# Mutating a minibinder against a BolA family transcriptional regulator

A tyrosine juts from a helix on our target, a BolA family transcriptional regulator. It belongs to a site that also takes in a neighboring strand and several loops, and the binder facing it is a 65-residue miniprotein. Every structure and outcome here comes from computer prediction, with nothing measured at the bench.

Target sequence: MSTSSATNATTLSDSAPTAKALQQALQVLQPEHMTLINESISHAGYFEGKESHFKLTIVSNDFTGKRLVARHQLVYDLVADLLTSKGGNVHALAIHAYTPDEWQGQSPDSPNCAGQNAS

Starting binder: SKLIAYEVEIEGETYEFILNKGIGFAQVFKENGDFEYQFYAYSEREFKRKMRKIIRKIRRRLRRR

This is the structural model for those sequences.
């Protein structure tokens, strides 16, 4: 496979094995666009290289005709072994799942961090 | 693991609350897909408590429009 697999707009360093594994597991969805951002630095207990909190933006035709919960379920099923519930490193995966028809280059943010305040 | 989801109507607008019980991580979206909130909840009781708090915040915001 070409090293230009970054056509899914994912930029990952070689020192990010969890992020790479997430990206690889999600290739089953043949995403037209995928961005995976490690947000672990924003959480308590951070250390350099920690891979516990991610924001995922993913655009796939496999989401067409599915409600948000079904899209989220599909993503979680594909990455299940990487979640802490199955012994992986990922504590949180903020999922922003679009069809290509819905996608207009959104940069989804968390406009309110209520969950952080509730910890 | 299986997701828990609630669709909630607040002041005529529909919101979806989605929890992954396996990791205790939840997100809240408007029906149109716009992301609103995320939070942690490690029990159904905690999830419902935080869901009610967020519903009140959204309701107050919508009533100020």
């Amino acid at each position: 496979m070409s090293t230009s697999s970054a056509t899914n707009a994912t930029t990952l360093s070689d020192s990010a094995p969890t992020a790479k594994a997430l990206q690889q597991a999600l290739q089953v969805l043949q995403p037209e666009h995928m961005t995976l951002i490690n947000e672990s630095i924003s959480h308590a207990g951070y250390f350099e290289g920690k891979e516990s909190h991610f924001k995922l933006t993913i655009v796939s035709n496999d989401f067409t005709g599915k409600r948000l919960v079904a899209r989220h379920q599909l993503v979680y099923d594909l990455v299940a072994d990487l979640l802490t519930s199955k012994g992986g490193n990922v504590h949180a995966l903020a999922i922003h799942a679009y069809t290509p028809d819905e996608w207009q280059g959104q940069s989804p943010d968390s406009p309110n961090c209520a969950g952080q305040n509730a910890s | 693991s299986k997701l828990i989801a609630y669709e909630v109507e607040i002041e005529g607008e529909t919101y979806e609350f989605i929890l992954n019980k396996g990791i205790g991580f939840a997100q809240v979206f408007k029906e149109n897909g716009d992301f609103e909130y995320q939070f942690y909840a490690y029990s159904e009781r905690e999830f419902k408590r935080k869901m009610r708090k967020i519903i009140r915040k959204i309701r107050r915001r919508l009533r100020r429009r």

Each trial mutates the baseline, meaning the best design so far, and mutations carry forward only when they improve on it.

1. What does I23F+F25Y do? The binder's I23, in a loop, touches target L83, while F25, on its third strand, lies against target A92, L93 and A94. The pair is predicted to diminish binding. F23 reaches further, adding target Y76, V90, H91 and A92, and Y25 keeps the old partners. The extra bulk or the new hydroxyl may fit poorly, but the two cannot be separated here.

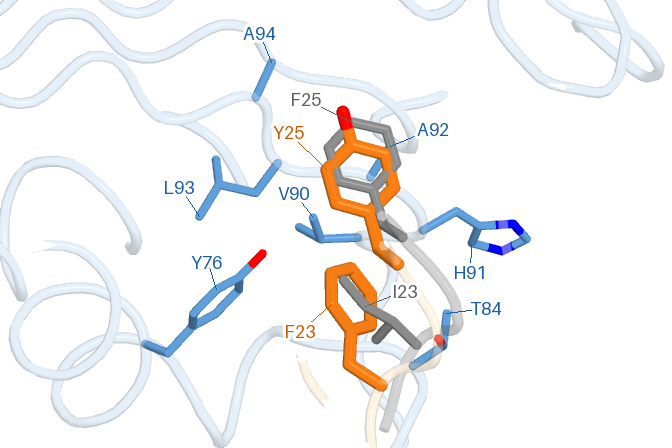
I23F+F25Y near target Y76 and V90 through A94, with old side chains in gray, new ones in orange and target residues in blue. The close-ups each come from a single predicted structure, whose polar contacts are dashed; the text follows the consensus of the predictions, so the two can differ.

2. How does Y40S+K50I fare? Y40, on the binder's fourth strand, hydrogen-bonds to target H53 and rests on A92, while K50, in its helix, grazes target A118 and S119. Predicted binding gets a boost, and both mutations join the baseline. S40 only brushes target H91, I50 has no lasting partner, and binder F35 loses target P111. Removing a bulky ring might let the sheet settle better, though the contacts do not explain the gain or single out either mutation.

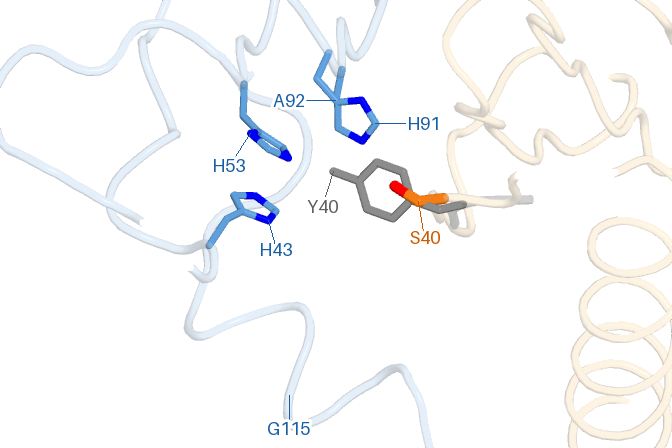
Y40S beside target H53, H91 and A92.

3. What happens with F35V, at a binder loop position that leans on target H96? The mutation is expected to diminish binding. Valine still touches H96, but its short, branched side chain probably covers the histidine less well.

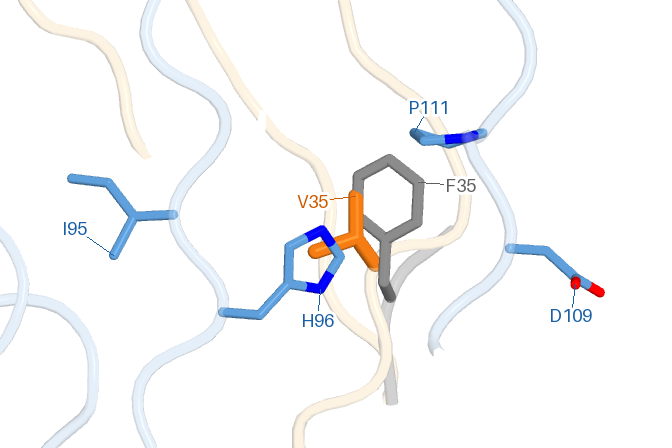
F35V with target I95, H96 and P111.

4. Does R64K matter? R64 sits near the end of the binder's helix, without a stable target contact. Computed binding stays about level. Lysine finds no partner either, so this looks like an exchange of positive charges outside the interface.

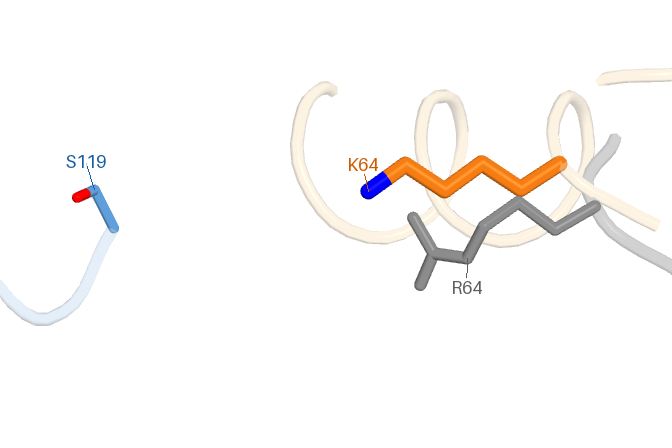
R64K and target S119.

5. What comes of L3T? This binder loop leucine nestles against V69, H72, Q73 and Y76 on the target helix, with a backbone hydrogen bond to Q73. Little change in binding is predicted. Threonine gives up H72 and Y76, keeps the rest and adds a hydrogen bond to Q73, which may offset the lost packing.

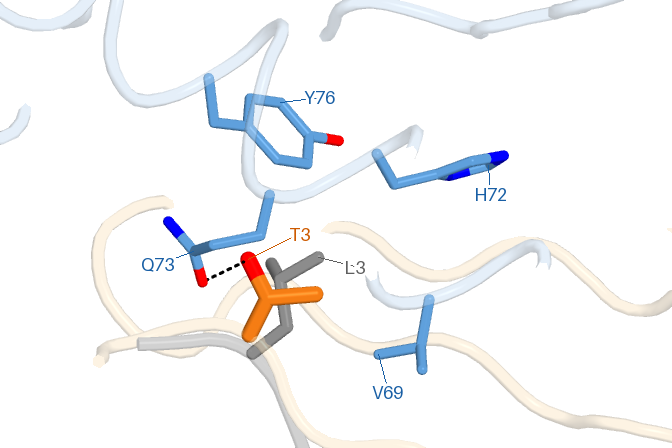
L3T against target V69, H72, Q73 and Y76.

6. What about L3M+F35R, which alters both the leucine on the target helix and the ring on target H96? Together they diminish modelled binding. M3 loses target H72 and the backbone bond to Q73, while R35 hydrogen-bonds to target H96 and also touches A94 and P111. The losses at the helix may outweigh those additions, although arginine could carry its own cost.

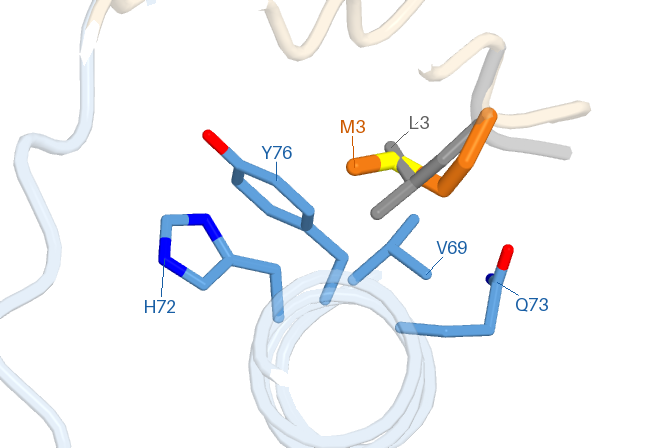
L3M alongside target V69, H72, Q73 and Y76.

7. Does I18L make a difference? I18, on the binder's second strand, meets target L68, V69 and H72. The prediction is for much the same binding. Leucine meets the same residues, suggesting that this largely greasy patch accepts either shape.

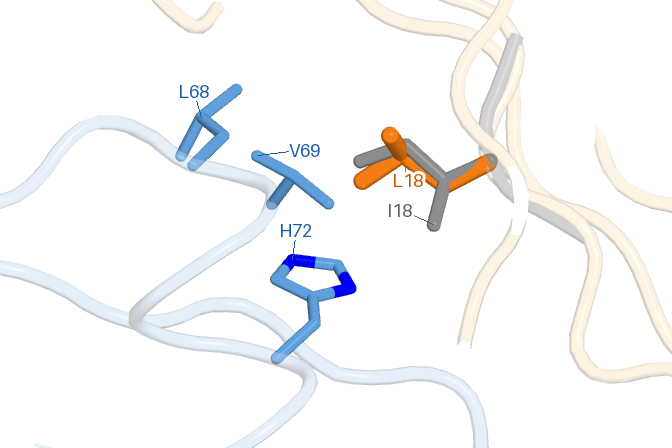
I18L facing target L68, V69 and H72.

8. How does I23L play out, with the binder's isoleucine now touching target L83 and H91? Expected binding hardly moves. Leucine keeps both and adds target Y76, so a similar aliphatic side chain seems to serve equally well despite the extra contact.

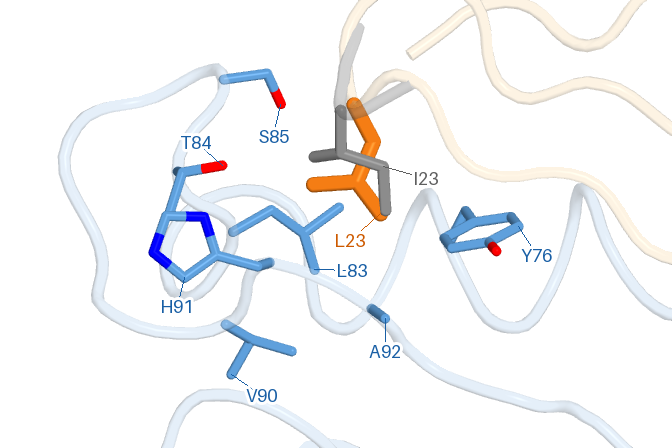
I23L among target Y76, L83 and H91.

9. What follows from F25L+F29K? Both rings project from the binder's third strand, F25 onto target A92, L93 and A94, and F29 onto target L68 and H72. This combination is predicted to diminish binding sharply. L25 loses A94, and K29 loses H72. Giving up broad aromatic surfaces and placing a charge beside L68 could both hurt, in unknown proportions.

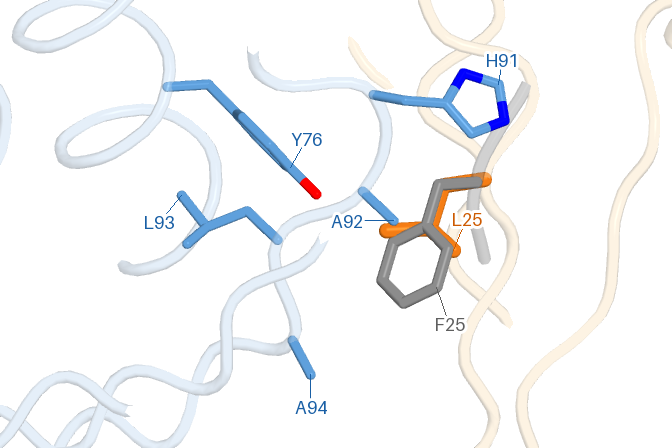
F25L over target A92, L93 and A94.

10. Where does Q27E+F35V lead? Q27, on the binder's third strand, touches target A94 and I95 and hydrogen-bonds to the I95 backbone, while F35 rests on target H96. Computed binding falls steeply. E27 keeps A94 and a backbone bond but no longer packs against I95, and V35 stays on H96. Since F35V alone costs less, Q27E probably adds to the damage, perhaps by partly burying a negative charge.

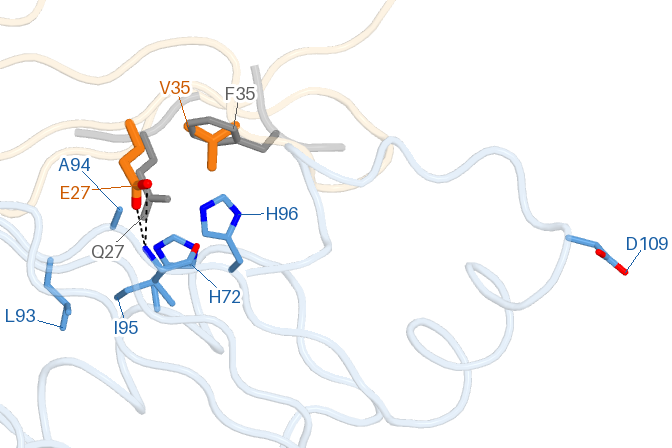
Q27E+F35V near target A94, I95 and H96.

11. What is the effect of S1P+L3M? Both binder residues make backbone hydrogen bonds to target Q73, and L3 also lies on target V69, H72, Q73 and Y76. Binding is predicted to diminish. The backbone bonds survive, but M3 loses V69 and H72. Methionine also misses H72 in trial 6, hinting at a poorer fit, though neither trial tests it alone.

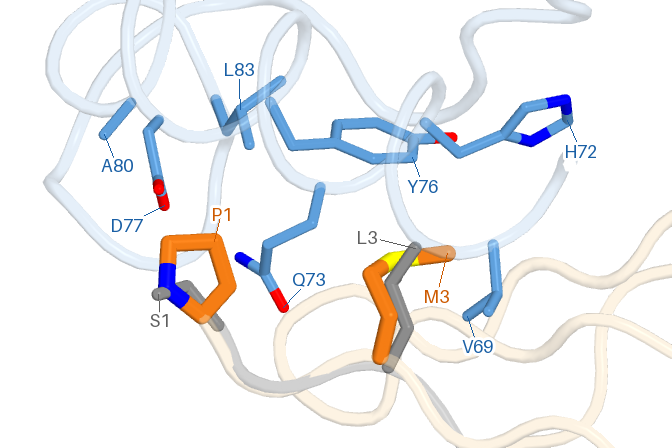
S1P+L3M beside target V69, H72, Q73 and Y76.

12. How does F35Q compare with the phenylalanine resting on target H96? It is predicted to boost binding, and Q35 enters the baseline. Glutamine stays against H96 and also hydrogen-bonds to it. A neutral polar side chain with more reach than valine plausibly suits this histidine.

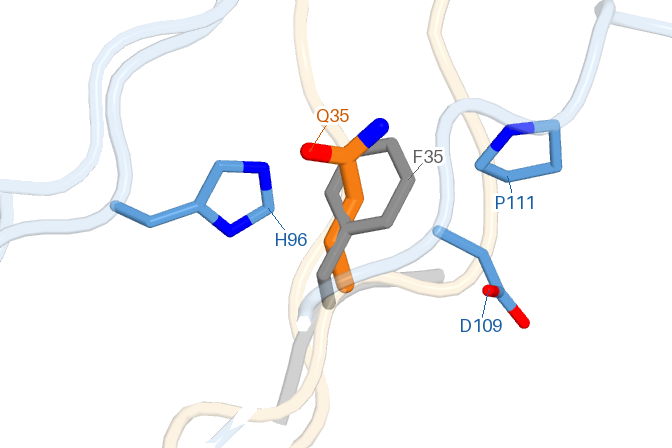
F35Q with target H96, D109 and P111.

13. What does F25K do where the binder's ring covers target A92, L93 and A94? Modelled binding is greatly diminished. No reliable bound arrangement emerges, so new contacts cannot be read. A likely cause is the price of pulling a charged amine out of water onto a nonpolar patch.

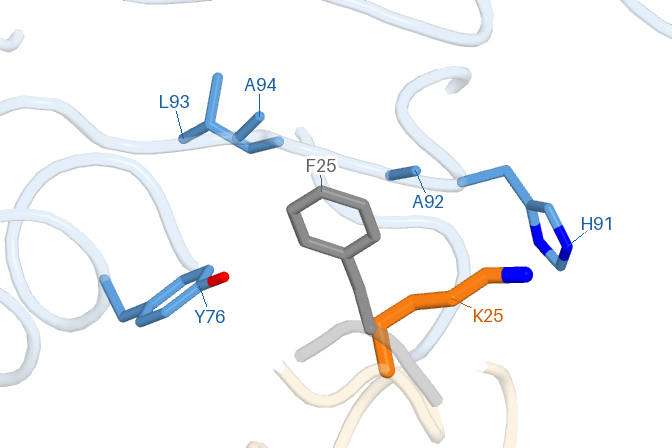
F25K and target A92, L93 and A94.

14. Does I23V change things? In this baseline, I23 touches target L83 and H91 and makes a backbone hydrogen bond to H91. Predicted binding is essentially unchanged. Valine stops packing against H91 but retains L83 and the backbone bond, which may be all this position needs.

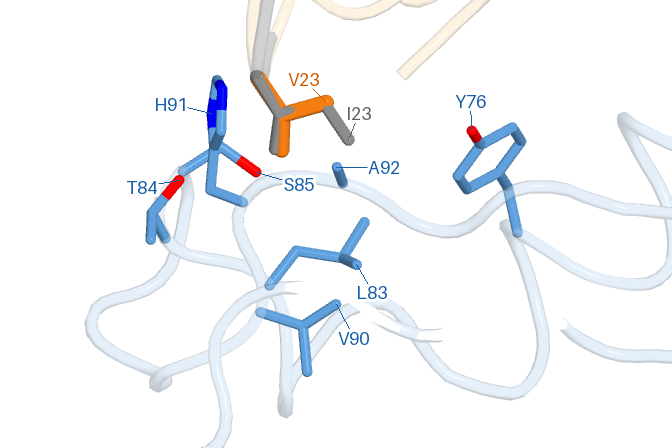
I23V near target L83 and H91.

15. What about E16R+F39I? E16, on the binder's second strand, skims target L68 and V69, and F39, on the fourth, has no regular target partner. The two are expected to diminish binding. R16 just brushes L68 and I39 remains out of contact, which explains little. Repulsion from target R67 or altered packing within the binder are possibilities.

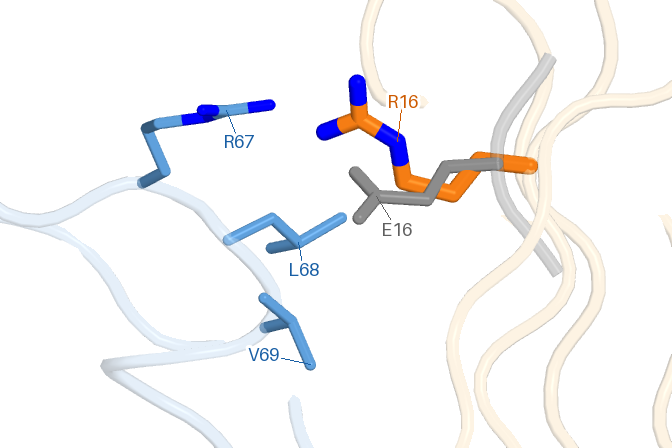
E16R beside target R67, L68 and V69.

16. How does I54Q fare, at a binder helix position with no consistent target contact? Computed binding holds about steady. Q54 and binder Y37 now touch target C113, while the hydrogen bonds from I23 to target H91 and from Q35 to target H96 disappear. The gains and losses may cancel.

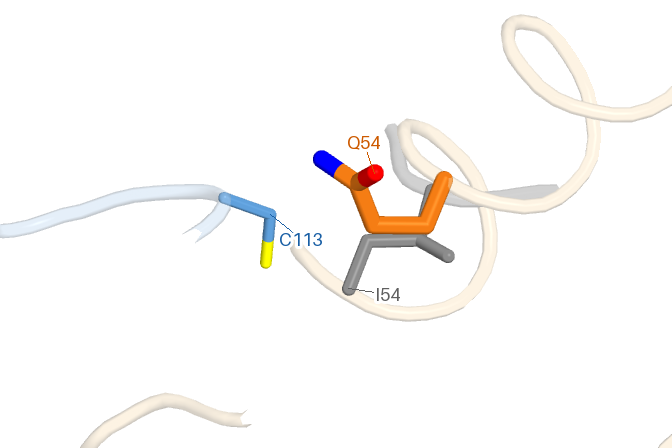
I54Q with target C113.

17. What results from D34E+K57I? The binder's loop residue D34 has no settled target contact, and K57, in its helix, only grazes target A114. Binding is predicted to stay much as it is. E34 remains unengaged and I57 grazes the same alanine, so both probably lie too far out to matter much.

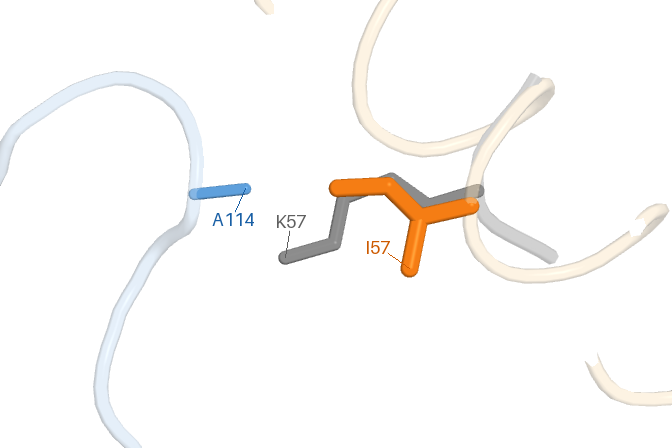
K57I near target A114.

18. What happens when F25M replaces the ring on target A92, L93 and A94? The swap diminishes predicted binding. Methionine touches the same residues, but the binder shifts, losing the hydrogen bonds from I23 to target H91 and from Q35 to target H96. The rigid ring may help seat the binder in a way a flexible chain cannot.

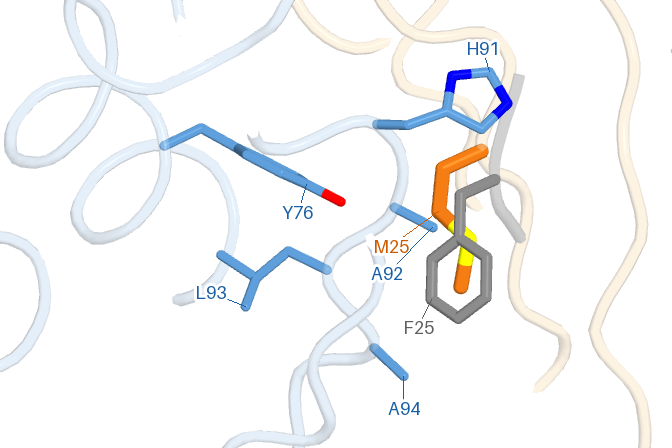
F25M against target A92, L93 and A94.

The best design carries F35Q+Y40S+K50I. It is predicted to bind far better than the start, with a confidently modelled interface. In this complex, binder S40 touches target A118, I50 touches target Q116, and Y42 lies on target H91.

Final binder: SKLIAYEVEIEGETYEFILNKGIGFAQVFKENGDQEYQFSAYSEREFKRIMRKIIRKIRRRLRRR

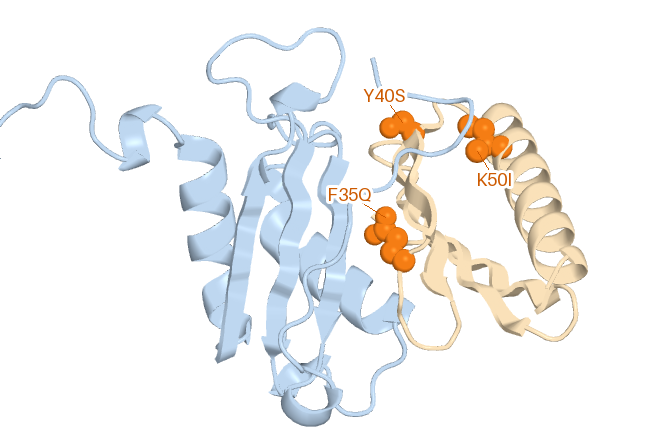
The whole final complex, with the target in pale blue, the binder in pale orange and the side chains of F35Q+Y40S+K50I as orange spheres.

So what does this target want? Along its strand, the predictions favor phenylalanine at binder position 25 over A92 to A94, a neutral glutamine at 27 against I95, and another glutamine at 35 beside H96. On the target helix, they favor keeping the hydrophobic cover of binder L3, I18 and F29, though threonine serves at 3, leucine serves at 18, and F29 is never tested alone. Binder position 23 accepts isoleucine, leucine or valine next to target L83, and S40 and I50 are favored as a pair.

The predictions argue against lysine or methionine at binder position 25, valine at 35 and probably glutamate at 27. Evidence from paired mutations also advises caution with methionine at 3 and with I23F+F25Y, F25L+F29K and E16R+F39I. Extra contacts alone do not reliably boost predicted binding here, so match each side chain's shape and polarity to the patch it faces.